# Fitting a minibinder to a Massilia DUF2004 domain

The DUF2004 domain-containing protein from Massilia posed a mixed chemical problem. Its binding site combined aromatic and aliphatic side chains with many carboxylates, so a binder had to cover greasy surface without burying charges unpaired. All structures here were predicted, and each verdict on binding came from calculation rather than experiment.

Target sequence: MEKTIPYFGAIDLALPNEYNEAIYSVDGREIDLSLAFFNAFEGEDGITEFSAVKDLDPAVLDRVARFMEELDSKIALAQAACIADFHANGEVRDTYIDHHLSEFSPEELAALIDGTDASLPVEERMLAKLHLCHIGLHPMPDESDGSFAMFDFTFGEDLTNYVVAVKFAEDGTIQSVDVES

Starting minibinder, 69 residues: REFEFNVRYYSMEQIYGIAKAAKDVIEEYAGNPAVVERNRRFLENIEASLRRKYGPDSEDVDEFFRRLR

Computed backbone of the complex, before any changes:
Amino acid sequence: MEKTIPYFGAIDLALPNEYNEAIYSVDGREIDLSLAFFNAFEGEDGITEFSAVKDLDPAVLDRVARFMEELDSKIALAQAACIADFHANGEVRDTYIDHHLSEFSPEELAALIDGTDASLPVEERMLAKLHLCHIGLHPMPDESDGSFAMFDFTFGEDLTNYVVAVKFAEDGTIQSVDVES
Amino acid sequence: REFEFNVRYYSMEQIYGIAKAAKDVIEEYAGNPAVVERNRRFLENIEASLRRKYGPDSEDVDEFFRRLR
Repeated sequence: MEKTIPYFGAIDLALPNEYNEAIYSVDGREIDLSLAFFNAFEGEDGITEFSAVKDLDPAVLDRVARFMEELDSKIALAQAACIADFHANGEVRDTYIDHHLSEFSPEELAALIDGTDASLPVEERMLAKLHLCHIGLHPMPDESDGSFAMFDFTFGEDLTNYVVAVKFAEDGTIQSVDVES
Repeated sequence: REFEFNVRYYSMEQIYGIAKAAKDVIEEYAGNPAVVERNRRFLENIEASLRRKYGPDSEDVDEFFRRLR
């Protein structure tokens, strides 16, 4: 039996479906989407382990499909959360931007902020270059550490391995904004 | 186009469990080329992501895939 979900297409529920990829294209940009299904279990050493999902419950796909409704609105919420975190002196400013400001050469910094509003402080010019590159969905009930989706923002994958991750609950509310690698 | 598996969610040992599950699927579903190819690409993406994070010549990543085989 197949079930079709937005962007990812048809998923055969009778086969293992560990990891799925798709592209979201909007306004001339491509954003990578991933959808992971893993069963979590406690290993012999007490560390969480994962195995392939067999006999995927179709209700999981319904929850994914509902989350993917109005994806542009969730992207806008995630971007706004990054901006709000910056102005609150959260991790976007104090960890992501300040770290990269201290580490970039003058040439790298100039290239990053080229074309931004030159009347703004450099940190705000850098904030304007923070952009969504990936949305990861992890809908399985037994997955560790409970975000349903993670929206990753970066200055560019060629410039840095660090991202700002905006973590969403299934209902579309934002749980946290964190800097990760 | 190279698609990156997001390794930052998981420890190296958790990623090994995920990779082992994909390898087991390839063996169990050897008669289904679509399933085999999907899981082979997944393993390739895991390797690419690990080498991006830990270095292209990482001994730990080399050992990871030796264990997996």

Each variant was compared with the template, the best design up to that point. All edits were to the binder.

## Arg1Asn

Arg1Asn left computed binding about level. At the tip of the binder's N-terminal loop, arginine had formed salt bridges with target Glu30 and Asp32, whereas asparagine made no lasting contact. Those ion pairs apparently contributed little, and the template was kept.

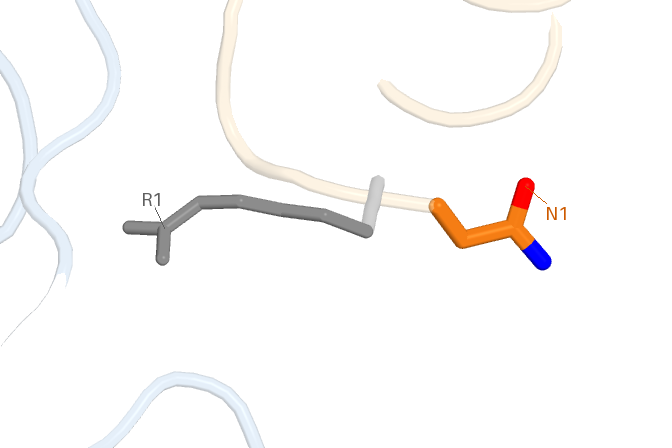
Arg1Asn, with the old binder overlaid on the new pose, the old side chain gray and the new orange; target residues, blue in close-ups, are too distant to appear. Dashes in these pictures mark polar contacts in a single prediction; only those that persist from model to model count as bonds in the text.

## Tyr29Lys

The calculation was indifferent to Tyr29Lys, and the template stood. The helix 1 tyrosine had rested against target Leu15 and Pro16. Lysine reached only Leu15, where its methylene chain may have substituted adequately for the ring.

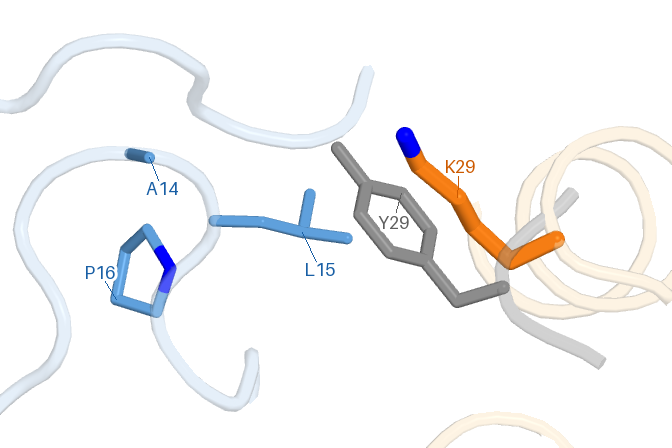
Tyr29Lys beside target Ala14, Leu15 and Pro16.

## Phe3Leu and Arg38Trp

Phe3Leu with Arg38Trp was predicted to bind about as well as the template and was not adopted. The smaller loop residue still touched target Glu21 but lost Asp32. In helix 2, tryptophan exchanged arginine's hydrogen bond to the target's Pro16 backbone for packing against Tyr19. Either both edits mattered little or they offset each other.

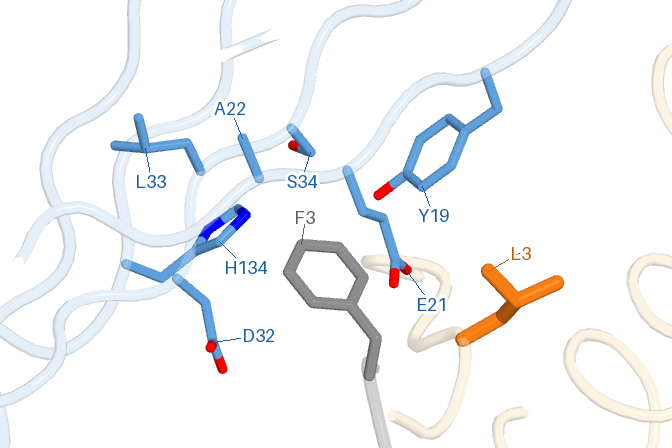
Phe3Leu near target Tyr19, Glu21 and Asp32.

## Phe3Tyr and Arg52Gln

Phe3Tyr plus Arg52Gln also made no appreciable difference to computed binding, so neither was retained. Tyrosine lost the phenylalanine's contacts with target Glu21 and Asp32, suggesting that these were dispensable. In helix 2, arginine had only grazed target Glu157 and Asn161, and glutamine merely brushed the latter.

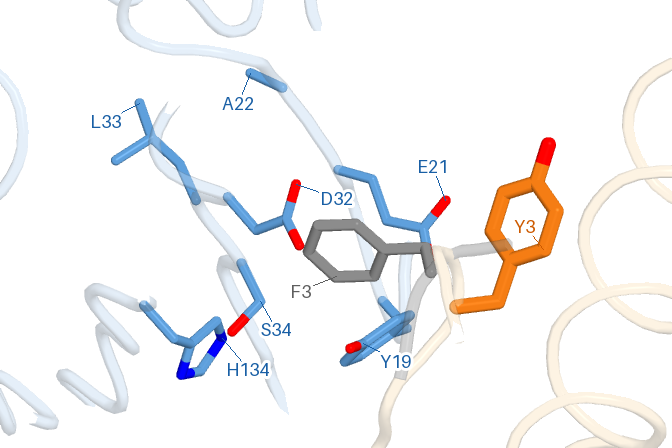
Phe3Tyr near target Glu21, Ala22 and Asp32.

## Tyr9Arg

Tyr9Arg was predicted to bind far better and became the template. The loop tyrosine had hydrogen-bonded to target His138 and lain against His138 and Met150. Arginine preserved all of this, adding a hydrogen bond to target Ser147 and salt bridges to Asp142 and Asp145. It probably suited the spot because its aliphatic stem could do the ring's packing while its guanidinium reached the acidic loop.

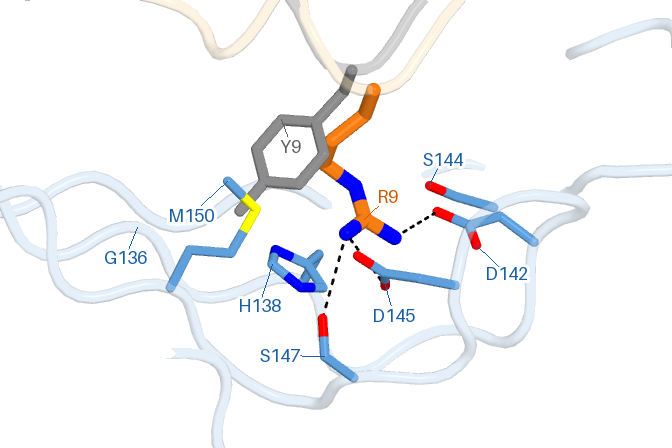
Tyr9Arg among target His138, Asp142, Asp145, Ser147 and Met150.

## Glu28Asp and Asn45Leu

Computed binding held steady with Glu28Asp and Asn45Leu, and the template was unchanged. Shortening the helix 1 acid broke its salt bridge to target Lys54. In helix 2, leucine stayed against target Tyr19 but could not repeat asparagine's hydrogen bond to Glu21. Neither polar contact seemed essential.

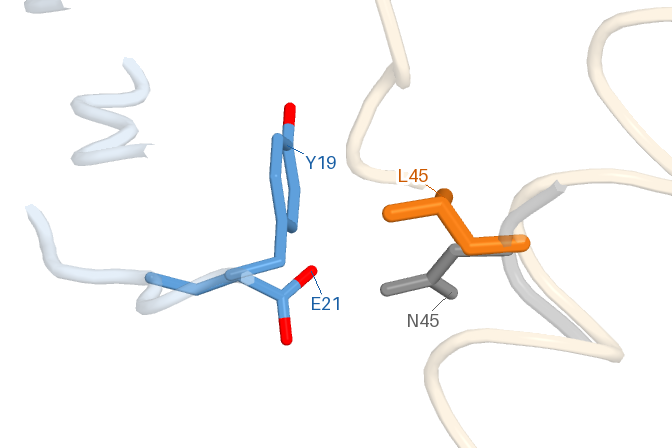
Asn45Leu beside target Tyr19 and Glu21.

## Ala34Glu and Asn39Glu

The calculation favored Ala34Glu with Asn39Glu, and both helix 2 edits were carried forward. Their own contacts did not explain this: position 34 had no stable target partner before or after, and Glu39 put a like charge near target Glu18, which asparagine had only skimmed. Elsewhere, binder Asn6 gained a backbone hydrogen bond to target Tyr19, and binder Arg38 one to the Leu15 backbone, so the benefit may have been indirect.

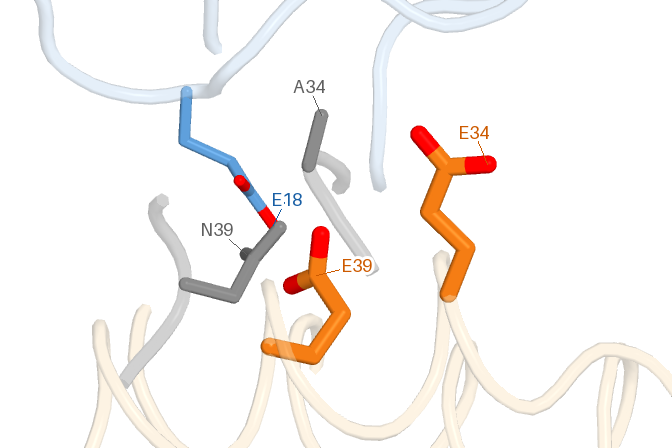
Asn39Glu and Ala34Glu, with target Glu18.

## Glu28Trp and Lys53Met

With Glu28Trp and Lys53Met, computed binding went down, and the pair was dropped. Tryptophan replaced the salt bridge to target Lys54 with a glancing contact. Methionine in helix 2 lay against target Asn161 and Ser181 but lacked lysine's hydrogen bond to the Ser181 backbone. Since Asp28 had lost the same salt bridge without evident cost, the added bulk or the missing lysine seemed likelier causes.

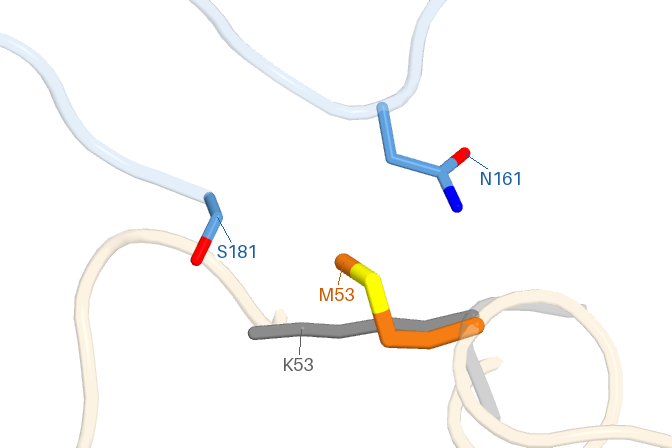
Lys53Met beside target Asn161 and Ser181.

## Glu28Lys and Phe42Gln

Glu28Lys with Phe42Gln was predicted to destabilize the complex severely and was discarded. Lysine turned the attraction to target Lys54 into a meeting of like charges. The helix 2 phenylalanine had sat against target Glu18, Tyr19 and Phe38, while glutamine hardly reached that patch. Repulsion and lost aromatic packing could both have contributed.

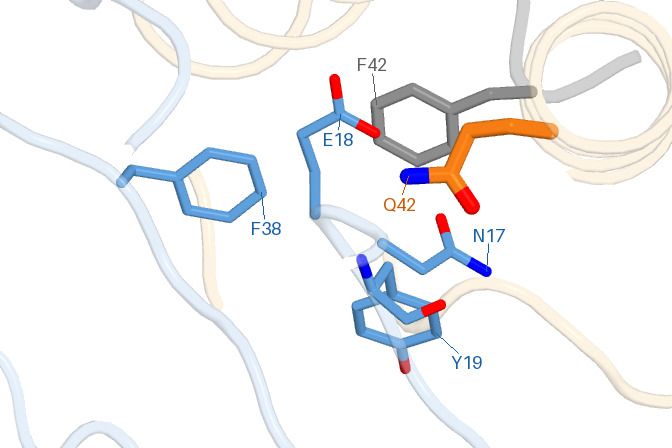
Phe42Gln near target Asn17, Glu18, Tyr19 and Phe38.

## Arg9Tyr and Glu39Gln

The calculation strongly disfavored Arg9Tyr with Glu39Gln, leaving the template in place. Tyrosine packed against target His138 and Met150 but surrendered the salt bridges, made in this template with Glu143 and Asp145. Glutamine replaced the like-charge approach to target Glu18 with a hydrogen bond. That looked helpful locally, making the lost arginine the more plausible cause.

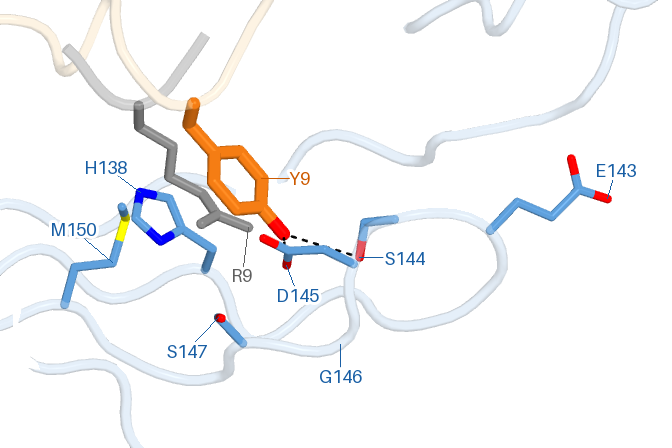
Arg9Tyr near target His138, Glu143, Asp145 and Met150.

## Glu4Arg and Phe42Trp

Computed binding went up with Glu4Arg and Phe42Trp, and this variant became the template. The loop edit removed a negative charge near target Glu157, and the residue's backbone hydrogen bond moved from target Glu21 to Tyr19. Tryptophan kept phenylalanine's target partners, Glu18, Tyr19 and Phe38, perhaps covering them more fully. Relief of repulsion and the larger ring could not be credited separately.

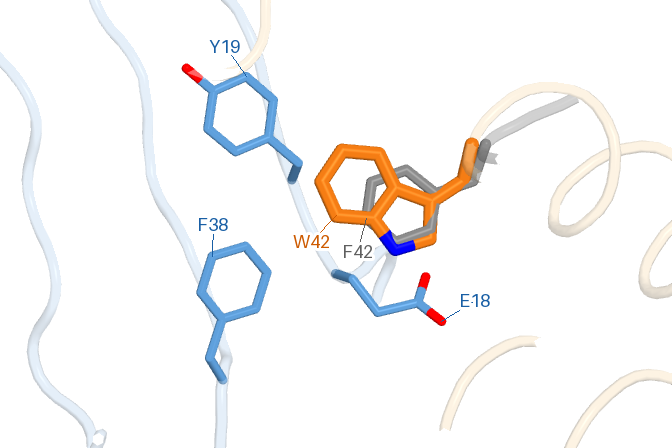
Phe42Trp against target Glu18, Tyr19 and Phe38.

## Phe3Leu and Arg9Phe

Phe3Leu with Arg9Phe was predicted to bind much worse and was set aside. Leucine again lost target Asp32, a change tolerated earlier. Phenylalanine settled against target His134, Met150 and Asp152, giving up arginine's salt bridges to Asp142 and Asp145 and its hydrogen bonds to His138, Ser144 and Ser147. Losing that polar network probably accounted for most of the decline.

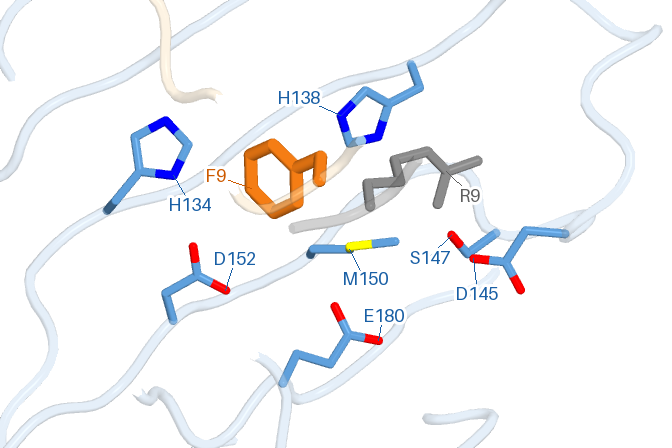
Arg9Phe near target His134, Asp145, Met150 and Asp152.

## Arg9Tyr and Trp42Phe

Arg9Tyr plus Trp42Phe was disfavored by the calculation, and the template stayed. Tyrosine lay against target Gly136, His138 and Met150 and hydrogen-bonded to the Met150 backbone, but it could not replace the ion pairs. Phenylalanine touched the same residues as tryptophan, so this variant did not establish what the larger ring was worth.

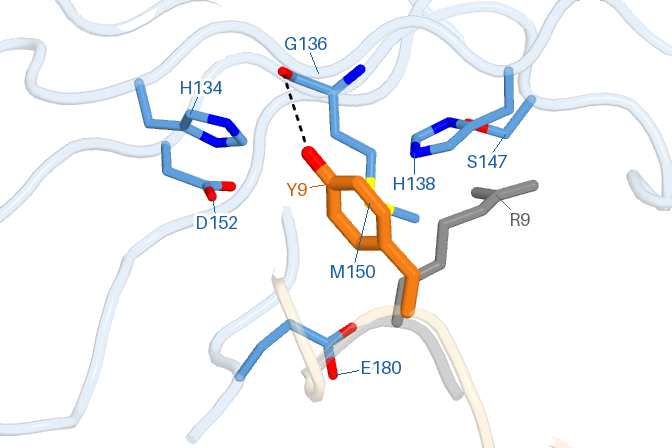
Arg9Tyr beside target Gly136, His138 and Met150.

## Phe5Met and Tyr29Trp

Computed binding fell sharply with Phe5Met and Tyr29Trp, and neither was kept. The loop phenylalanine had contacted target Tyr19 and Phe38, whereas methionine scarcely met Tyr19. Neighboring binder Asn6 also lost its hydrogen bonds to target Tyr19 and Asp152. Tryptophan stayed on target Leu15, as tyrosine had, so the contacts pointed toward a loosened loop without excluding a cost from the bulkier ring.

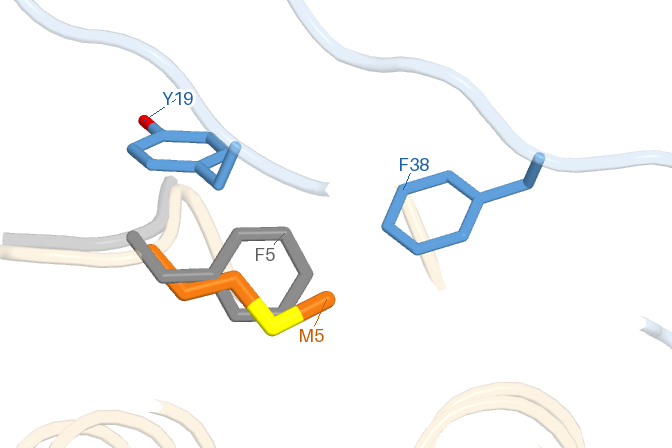
Phe5Met near target Tyr19 and Phe38.

## Tyr10Met

Tyr10Met alone was predicted to bind worse and was not carried forward. This loop tyrosine had rested against target Phe38, Asp142 and Ser144 and hydrogen-bonded to Asp142. Methionine only brushed target Phe50, and binder Arg9 lost its hydrogen bond to target His138. A ring bearing a hydroxyl apparently suited this boundary between aromatic and acidic surface.

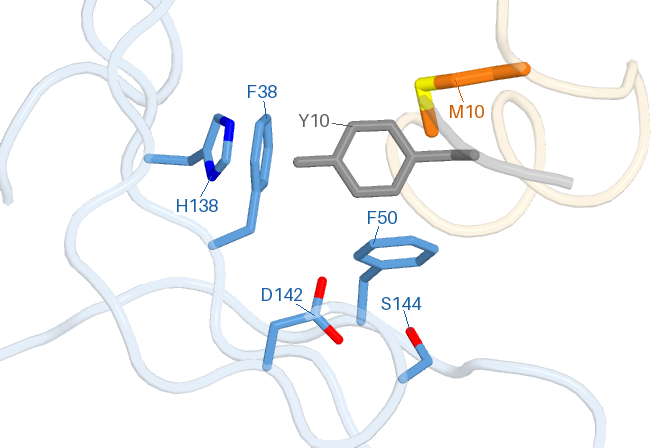
Tyr10Met among target Phe38, Phe50, Asp142 and Ser144.

## Phe5Met and Arg9Tyr

Together, Phe5Met and Arg9Tyr were predicted to destabilize the complex, so the template remained. Methionine held target Tyr19 this time but still missed Phe38. Tyrosine packed against target His138 and Met150 without arginine's polar bonds. The decline was milder than for Phe5Met with Tyr29Trp, cautioning against blaming that earlier result wholly on methionine.

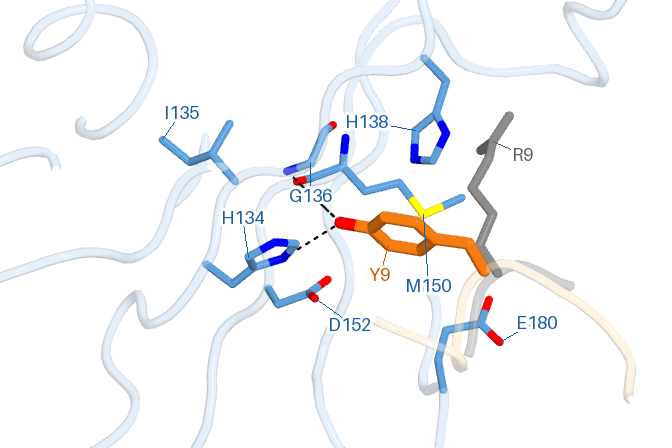
Arg9Tyr near target His134, His138 and Met150.

## Arg9Phe and Tyr29Asn

Arg9Phe with Tyr29Asn was heavily disfavored by the calculation and was not adopted. Phenylalanine retained packing against target His138 and Met150 but offered the acidic loop neither charge nor a side-chain hydrogen bond donor. The short asparagine largely withdrew from target Leu15, which tyrosine, lysine and tryptophan had all reached. Both losses may have counted.

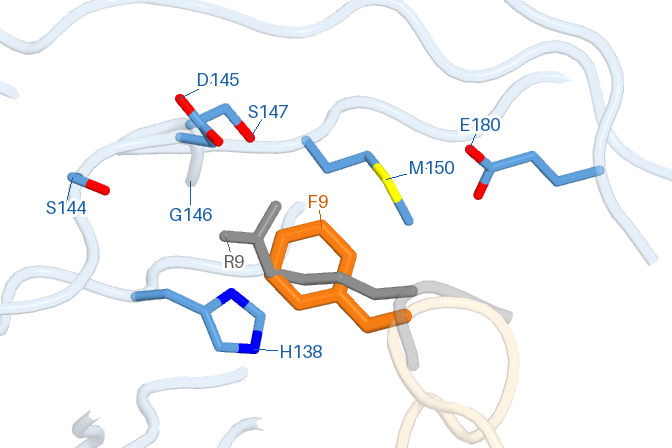
Arg9Phe near target His138, Asp145, Ser147 and Met150.

## The final design and what the target favored

The best design combined Glu4Arg, Tyr9Arg, Ala34Glu, Asn39Glu and Phe42Trp. It was predicted to bind far better than the start, with a confidently modelled interface.

Final sequence: REFRFNVRRYSMEQIYGIAKAAKDVIEEYAGNPEVVERERRWLENIEASLRRKYGPDSEDVDEFFRRLR

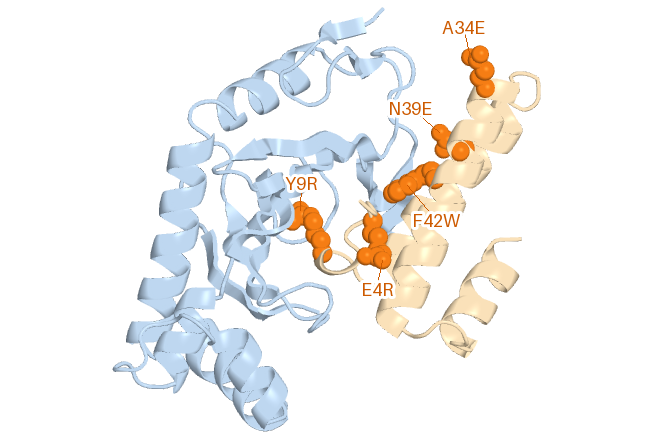
The final complex, with the target pale blue, the binder pale orange and side chains differing from the start as orange spheres.

The predictions most clearly favored arginine at binder position 9, packing against target His138 and Met150 while pairing with the acidic loop around Asp142 and Asp145. Beside it, they preferred tyrosine to methionine at position 10, bridging target Phe38 and Asp142.

Evidence from paired edits was less direct. It favored aromatic residues at binder positions 5 and 42 over target Tyr19 and Phe38, and a side chain at 29 long enough to reach target Leu15. Arg4, Glu34 and Glu39 belonged to favored variants, but their individual worth stayed unresolved. Binder Ile18 covered target Phe38 and Phe50 but was never varied, while positions 1 and 3 appeared tolerant.

The calculations argued against an aromatic ring in place of binder Arg9 and, more tentatively, against glutamine at 42, methionine at 5 or 53, and a bulky or positive residue at 28 facing target Lys54.